The target is the ribonuclease P protein component from Methylococcaceae.

Target sequence: MRQHRFTRSDRLLNARDYSNVFANASRASNRYFTILRRSNGLAHPRLGLVVAKKNIKKAVQRNRVKRAIRESFRLNKPALPKQDFVVLVKASAADADSKMLRIAWEKLAIHGEKCATY

Starting minibinder: QEINEDGLSFEDLRDMLDFLIFVFFVRKAEKSGGSVEGFEDFLEEYDAEGNAKHPALKPYAPAIKKLMAEAKKLKSPSELEKFMKKIQKLAQ

A model of the two together, with the target as the first chain:
Amino acid sequence: MRQHRFTRSDRLLNARDYSNVFANASRASNRYFTILRRSNGLAHPRLGLVVAKKNIKKAVQRNRVKRAIRESFRLNKPALPKQDFVVLVKASAADADSKMLRIAWEKLAIHGEKCATY
Amino acid sequence: QEINEDGLSFEDLRDMLDFLIFVFFVRKAEKSGGSVEGFEDFLEEYDAEGNAKHPALKPYAPAIKKLMAEAKKLKSPSELEKFMKKIQKLAQ
């Protein structure tokens, strides 16, 4: 319930949550992710992951990417700003290993990098 | 590839716009008293064809197709940014 379902309180759950981030977001991108983020007024950060079939066709790979980012989010919650994060996952993430994905996400989310890496 | 002042490429902005259009219509369906069951499943299908398949979004299928077609005519980061602002205003 609380251990993995603590992730429910950590997650953007509906269209309103996602829409609210877009309205006034800080935006950044690198090779694997485009991230939108906005202060949320809560005591903790929240995560919305968008892993579209148009970018990553195999469900196994989409689930691997989701797991990698969710695990990093869970472990790094104290270091994350109290913001809502919308993460749009790029096609290049399909072949990246889990460590590379975690490093790339943390650079954008924790260190606040704004520059796209191309 | 053109890059805007935030360092976002045209393709980054395109992906953001496509997703924002999807969210806009999910919001409209929700405000009409509907529940959009399986929202997380639709996060994987955010394009006009995916949006049109969900029963709650079916009444919006012509509007979704029209908006996606208009969005496809946009050729610069500046045009994409302006269009996203229009969608955000409509979404309230």
């Amino acid at each position: 319930m609380r251990q993995h379902r603590f992730t429910r309180s950590d997650r953007l759950l509906n269209a309103r949550d996602y829409s609210n981030v877009f309205a006034n977001a800080s935006r950044a991108s690198n090779r694997y992710f485009t991230i939108l983020r906005r202060s949320n007024g809560l005591a903790h950060p929240r995560l919305g992951l968008v892993v579209a079939k148009k970018n990553i066709k195999k469900a196994v790979q989409r689930n691997r990417v989701k797991r990698a980012i969710r695990e990093s989010f869970r472990l790094n919650k104290p270091a994350l700003p109290k913001q809502d994060f919308v993460v749009l996952v790029k096609a290049s993430a399909a072949d990246a290993d889990s460590k590379m994905l975690r490093i790339a996400w943390e650079k954008l989310a924790i260190h606040g990098e704004k520059c796209a890496t191309y | 590839q053109e890059i805007n002042e935030d360092g976002l490429s045209f393709e980054d902005l395109r992906d953001m716009l496509d997703f924002l259009i999807f969210v806009f219509f999910v919001r409209k369906a929700e405000k009409s008293g509907g529940s959009v069951e399986g929202f997380e499943d639709f996060l994987e299908e955010y394009d006009a064809e995916g949006n049109a398949k969900h029963p709650a979004l079916k009444p919006y299928a012509p509007a979704i197709k029209k908006l996606m077609a208009e969005a496809k005519k946009l050729k610069s980061p500046s045009e994409l940014e302006k269009f996203m602002k229009k969608i955000q205003k409509l979404a309230q």

Every structure here is computed, and every statement about binding is inferred from those models rather than measured.

## Mutant 1

Is binding impaired by changing the binder's Leu8 to Met?

Result: No, predicted binding is preserved. Either side chain rests against target Arg27, Ala28 and Ser29, so this loop position seems to accept both hydrophobic shapes. The starting design remains the parent, the design that receives the next edit.

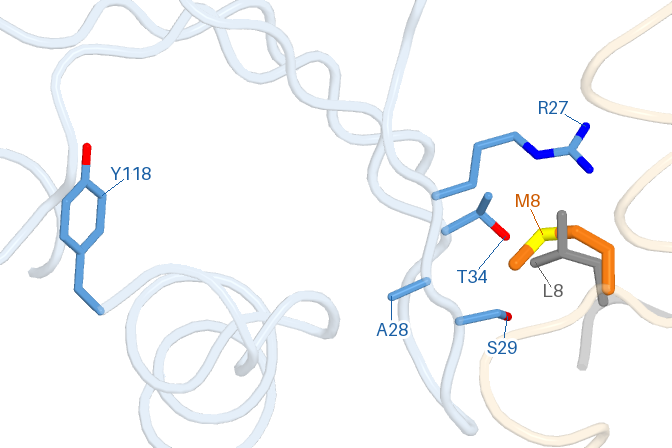
Leu8 to Met near target Arg27, Ala28 and Ser29, with the old side chain gray, the new one orange and target residues blue. In every panel, a dashed line is a polar contact in that particular model; the discussion ignores those that don't recur across predictions.

## Mutant 2

Suppose we change Leu43 to Ala. What happens to binding?

Result: Predicted binding increases. This helix 2 residue still touches target Tyr18 and gains a backbone hydrogen bond with target Val51. The smaller side chain probably lets the two main chains approach each other. This mutant becomes the parent.

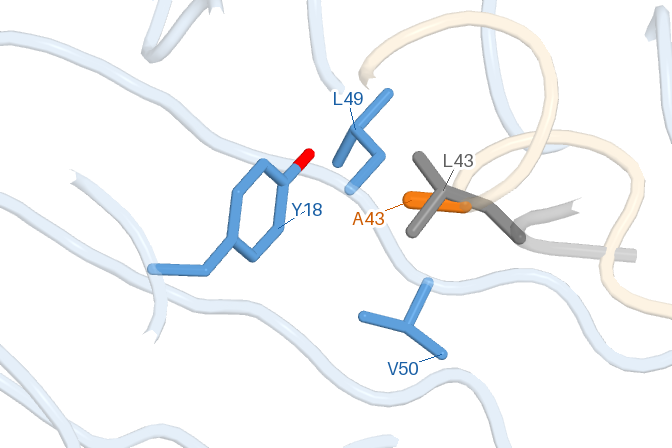
Leu43 to Ala beside target Tyr18, Leu49 and Val50.

## Mutant 3

Do Leu8 to Ala, Leu20 to Val, Phe39 to Tyr and Gln88 to Tyr make a poorer binder than the parent?

Result: Yes, a far poorer one is predicted. Ala8 nearly loses touch with the target strand, and Tyr88 gives up a hydrogen bond to target Phe22's backbone. The binder shifts, and its Asp12 loses hydrogen bonds to target Ser29 and Thr34. No single edit can be blamed.

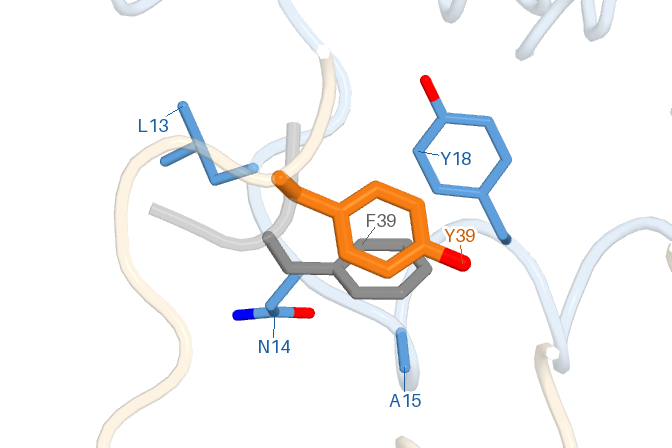
Phe39 to Tyr beside target Asn14, Ala15 and Tyr18.

## Mutant 4

Is binding impaired by Met16 to Arg, Phe39 to Met, Glu40 to Gln and Glu44 to Met?

Result: Yes, predicted binding is severely impaired. Arg16, in helix 1, brings positive charge close to target Arg27, while positions 40 and 44 lose salt bridges to target Arg8, Arg11 and Arg70. Poorer charge matching plausibly contributes.

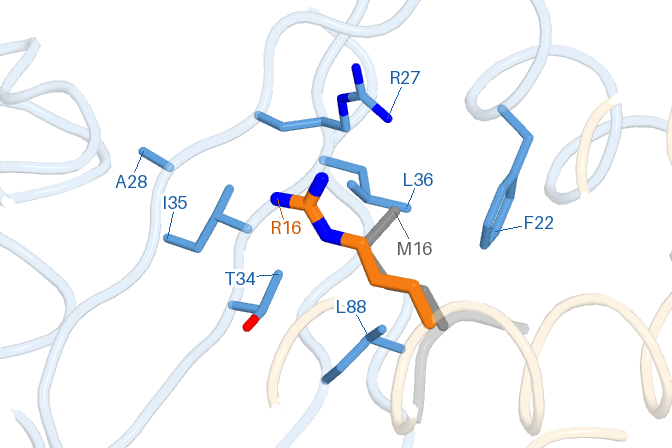
Met16 to Arg among target Phe22, Arg27, Leu36 and Leu88.

## Mutant 5

What happens to binding with Leu8 to Phe, Asp12 to Ser, Asp47 to Asn and Gln88 to His?

Result: Predicted binding decreases. Phe8 adds contact with target Thr34, but Ser12 offers target Lys90 a hydrogen bond in place of a salt bridge, and binder Asp6 parts from target Arg27. The lost charge pairs may outweigh the added contact.

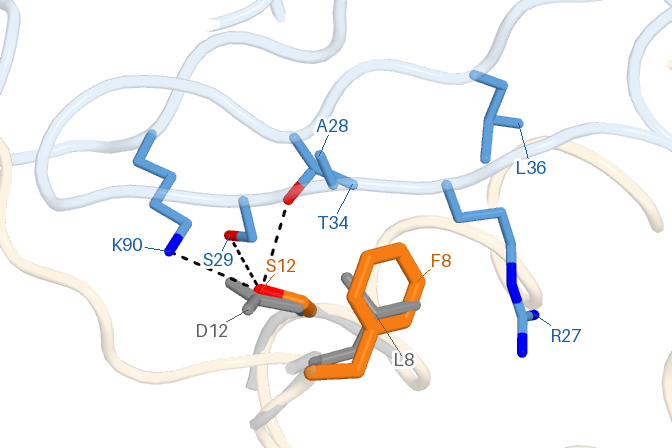
Leu8 to Phe and Asp12 to Ser near target Arg27, Thr34 and Lys90.

## Mutant 6

Is the mutant with Asp12 to Gly, Asp15 to Tyr, Val26 to Trp and Glu45 to Met a poorer binder?

Result: Yes, much poorer in the model. The aromatic rings touch more of the target, but the binder moves, and the replaced acids no longer pair with target Lys90, Lys54, Arg62 and Lys66. Extra bulk apparently does not compensate.

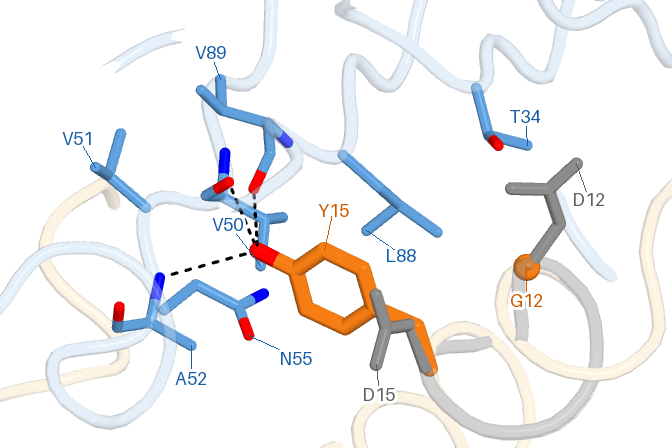
Asp15 to Tyr and Asp12 to Gly near target Thr34, Val50 and Leu88.

## Mutant 7

Does Met84 to Leu impair binding?

Result: No, computed binding is preserved. Both versions of this helix 5 residue only graze target Arg27, so there is probably little to gain or lose. The parent keeps Met84.

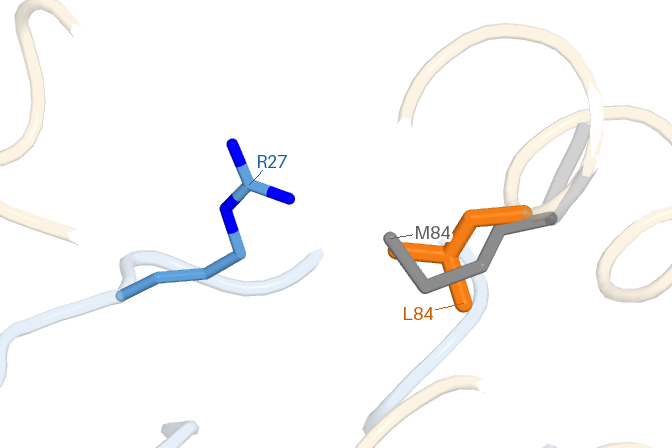
Met84 to Leu near target Arg27.

## Mutant 8

Take Leu8 to Thr, Val23 to Asn, Phe39 to Gln and Gln88 to Trp. What happens to binding?

Result: Modelled binding falls. Thr8 retains contact only with target Arg27, and Gln39 leaves the patch formed by target Asn14, Ala15 and Tyr18. Asn23 gains a hydrogen bond to target Ala15's backbone, but lost hydrophobic contact may matter more.

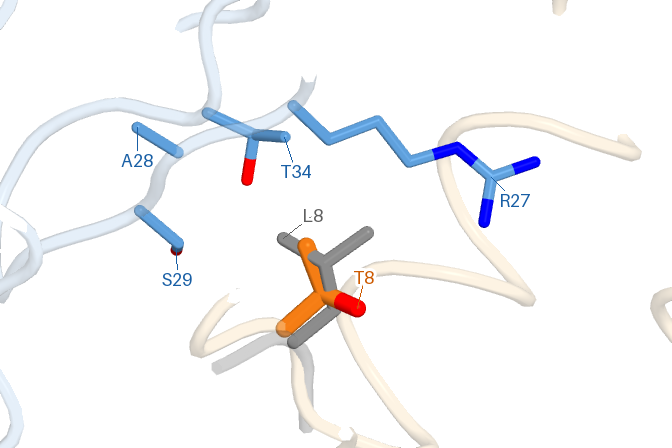
Leu8 to Thr beside target Arg27, Ala28 and Ser29.

## Mutant 9

Does Ile3 to Arg make a poorer binder than the parent?

Result: No, an equivalent one is predicted. Neither side chain at this loop position makes lasting contact with the target. The edit is not carried forward.

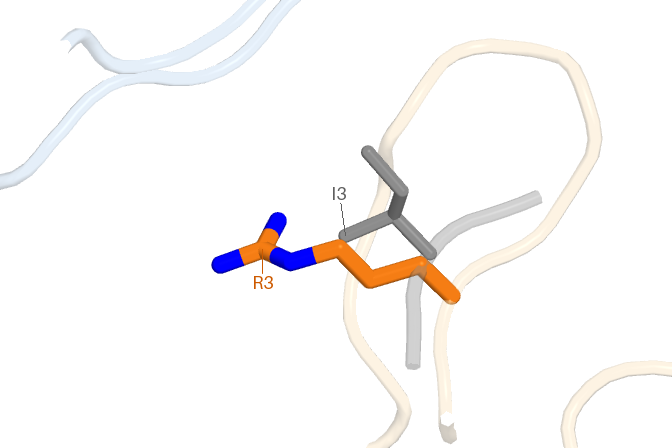
Ile3 to Arg, with no target residue close enough to draw.

## Mutant 10

Is binding impaired by Glu44 to Arg?

Result: Yes, predicted binding is impaired. Glu44, in helix 2, forms salt bridges with target Arg11 and Arg70. Arginine still touches target Leu49 and Lys66, but puts positive charge in an already positive patch, making repulsion the likely cause. Binder Ala43 also loses its backbone hydrogen bond.

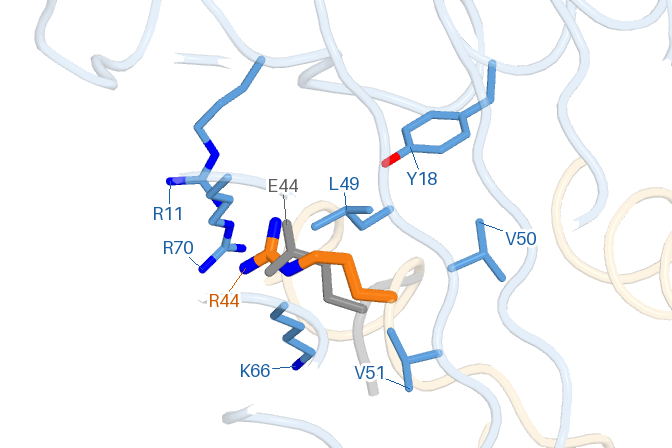
Glu44 to Arg among target Arg11, Leu49, Lys66 and Arg70.

## Mutant 11

How does binding respond to Asn4 to Val, Leu8 to Met, Glu30 to Arg and Glu44 to Lys?

Result: Predicted binding drops sharply. Lys44 forfeits the glutamate's salt bridges and sits near target Lys66, echoing the charge conflict seen with arginine. Val4 and Arg30 lose only marginal contacts, though the edits' effects cannot be separated.

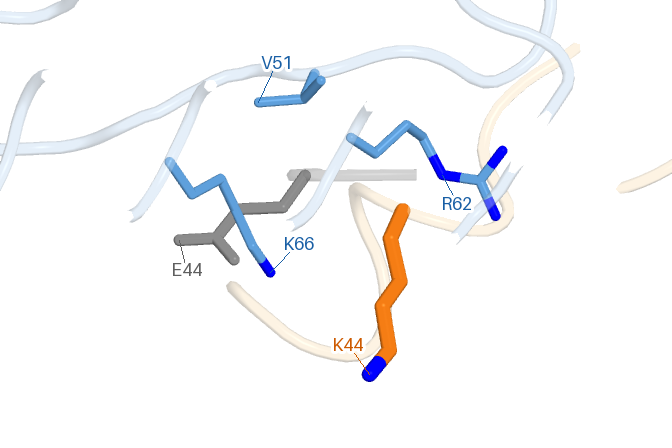
Glu44 to Lys near target Val51, Arg62 and Lys66, with the old binder overlaid on the new pose.

## Mutant 12

Do Asp15 to Lys, Glu45 to Met, Tyr46 to Phe and Glu81 to Leu give a poorer binder?

Result: Yes, far poorer by prediction. The edited positions lose salt bridges to target Lys54, Arg62, Lys66 and Arg27. Position 46 also loses backbone hydrogen bonds with target Val51 and Lys53. Phenylalanine has the same backbone as tyrosine, so that loss may reflect the binder's accompanying shift.

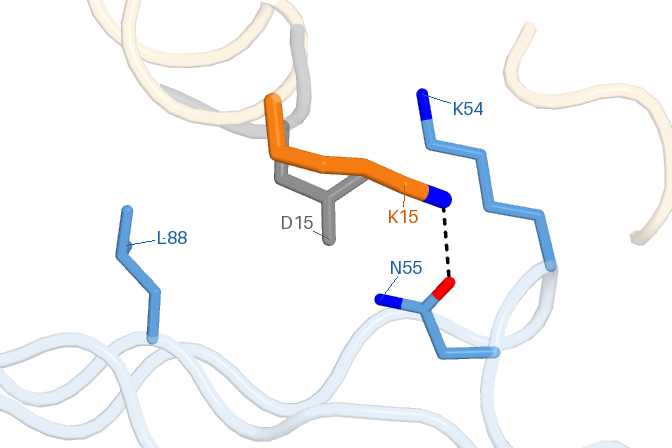
Asp15 to Lys near target Lys54, Asn55 and Leu88.

## Mutant 13

Is binding impaired by Asp15 to Glu, Val23 to Met, Gly38 to Glu and Gly50 to Glu?

Result: Not at all; predicted binding is enhanced. Met23, in helix 1, leaves target Ala15 and reaches target Tyr18 and Phe22, whose rings suit a flexible hydrophobic side chain. Glu15 keeps a hydrogen bond to target Asn55 but loses the salt bridge with target Lys54. Glu38 and Glu50 make no stable contact, though their charge may suit this basic target. Credit cannot be divided, and all four edits enter the new parent.

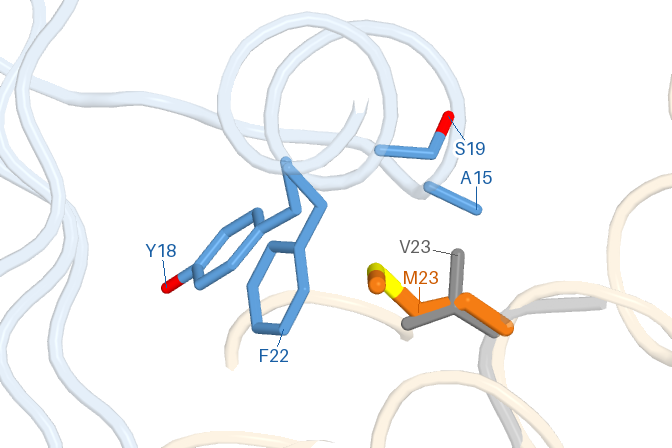
Val23 to Met beside target Ala15, Tyr18, Ser19 and Phe22.

## Mutant 14

Consider Met23 to Leu, Phe39 to Leu, Glu45 to Ile and Tyr46 to Lys. What happens to binding?

Result: Computed binding decreases greatly. Loop residues 45 and 46 disengage, the binder shifts, and its Ala43 loses the backbone bond to target Val51. This suggests the loop helps hold the binder in place.

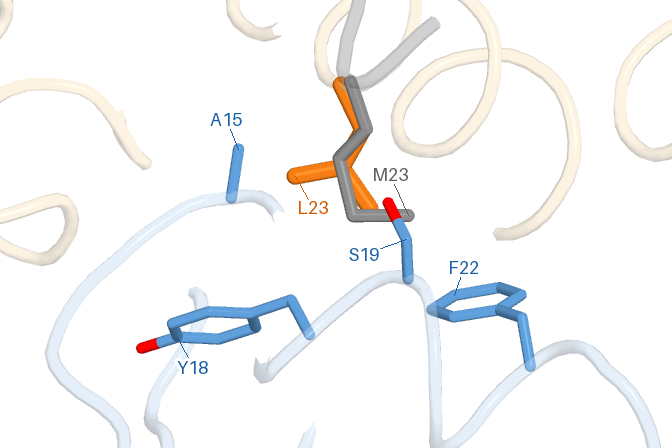
Met23 to Leu near target Ala15, Tyr18 and Phe22.

## Mutant 15

Is the Ala43 to Val mutant a poorer binder than the parent?

Result: Yes, it is predicted to be poorer. Like the original leucine, valine touches target Tyr18 but lacks the backbone bond with target Val51. Even modest extra bulk seems to hold the main chains apart.

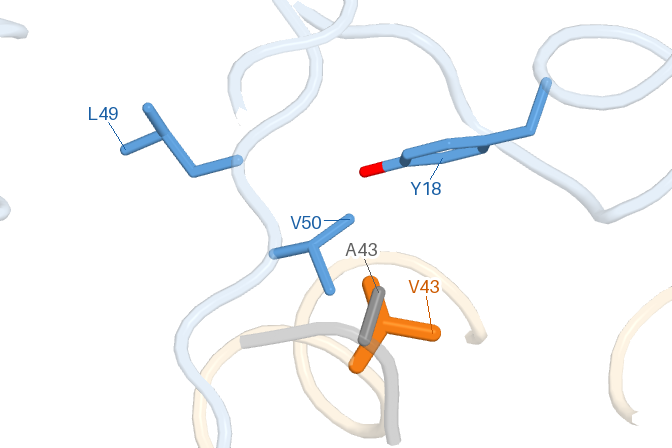
Ala43 to Val beside target Tyr18, Leu49 and Val50.

## Mutant 16

Does Glu45 to Asp impair binding?

Result: No, modelled binding is preserved. The shorter acid still forms salt bridges with target Arg62 and Lys66, suggesting that charge matters more here than length. The parent keeps Glu45.

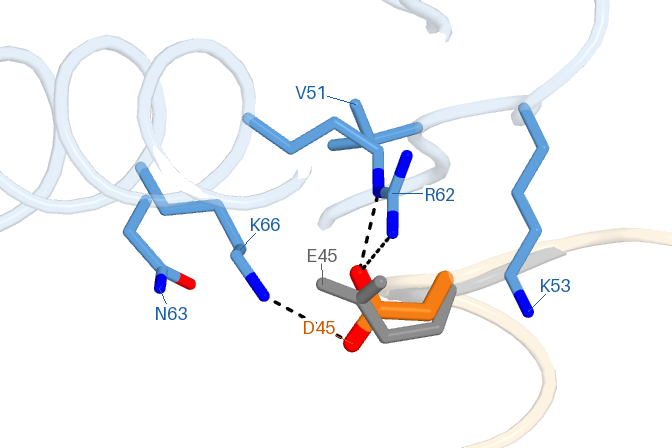
Glu45 to Asp near target Arg62 and Lys66.

## Mutant 17

What happens to binding with Leu8 to Asp, Met23 to Leu, Glu44 to Gln and Glu81 to Gln?

Result: Predicted binding decreases. Asp8 and Gln81 lose contact with target Arg27, and Gln44 exchanges a salt bridge to target Arg70 for a hydrogen bond. Leu23 still reaches the target's aromatic rings, so the other edits seem likelier causes.

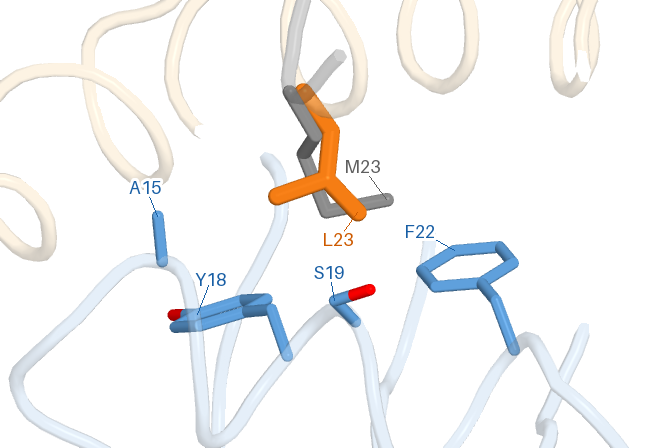
Met23 to Leu beside target Ala15, Tyr18, Ser19 and Phe22.

## Mutant 18

Do Leu8 to Asp, Asp12 to Ser, Glu15 to Asp and Phe39 to Met make a poorer binder?

Result: Yes, a poorer one is expected. Ser12 loses links to target Ser29 and Lys90, yet Asp8 and Asp15 gain salt bridges with target Arg27 and Lys54, respectively. These mixed changes do not clearly explain the decline.

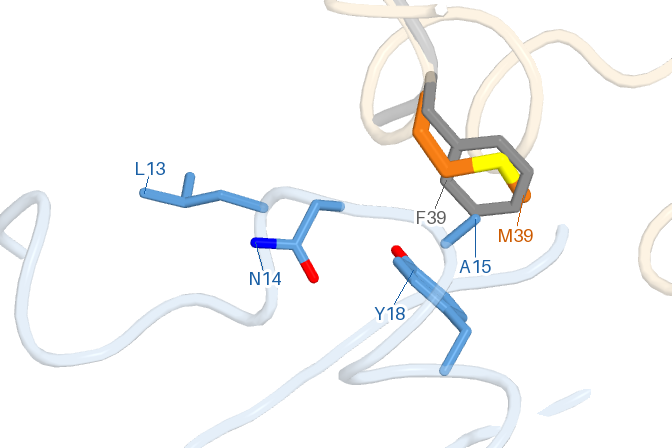
Phe39 to Met beside target Asn14, Ala15 and Tyr18.

## Mutant 19

Is binding impaired by Ile3 to Arg in the current parent?

Result: No, predicted binding is again preserved. Neither residue settles against the target, and the parent stands.

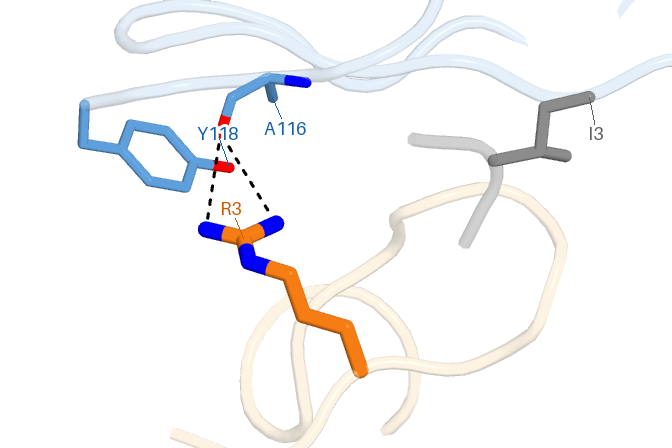
Ile3 to Arg near target Ala116 and Tyr118, with the old binder overlaid on the new pose.

## What this target wants

The best design is mutant 13, predicted to bind far better than the start. It carries Leu43 to Ala, Asp15 to Glu, Val23 to Met, Gly38 to Glu and Gly50 to Glu.

Final sequence: QEINEDGLSFEDLREMLDFLIFMFFVRKAEKSGGSVEEFEDFAEEYDAEENAKHPALKPYAPAIKKLMAEAKKLKSPSELEKFMKKIQKLAQ

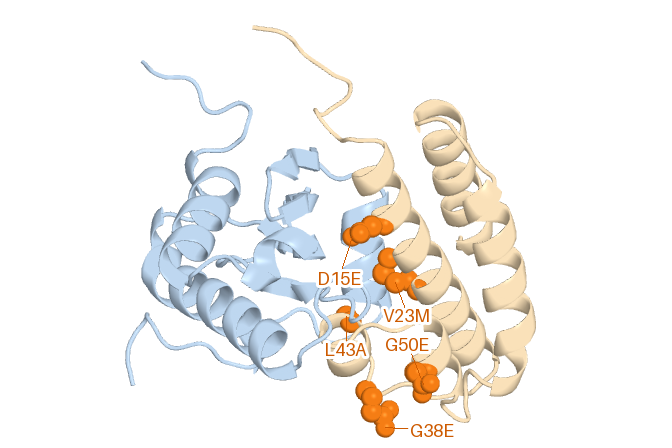
The final complex, with the target pale blue, the binder pale orange and side chains that differ from the start as orange spheres.

The predictions favor acids facing the target's basic residues: binder Glu44 at target Arg70, Glu45 or Asp45 at target Arg62 and Lys66, Asp12 at target Lys90, Glu40 at target Arg11, and Asp6 and Glu81 at target Arg27.

They also favor hydrophobic cover. Binder Phe19, Leu20, Met23 and Phe39 gather around target Tyr18 and Phe22, while Met16 and either leucine or methionine at position 8 lie against the target's strands. Position 43 does best as a small alanine, which joins binder Tyr46 in hydrogen bonding to the backbone of the target's Val51 loop.

The predictions argue most directly against bulk at binder position 43 and positive charge at 44. Removing interface acids, disrupting the loop at 45 and 46, or making positions 8 and 39 polar also looks unfavorable, though that evidence comes only from combined edits.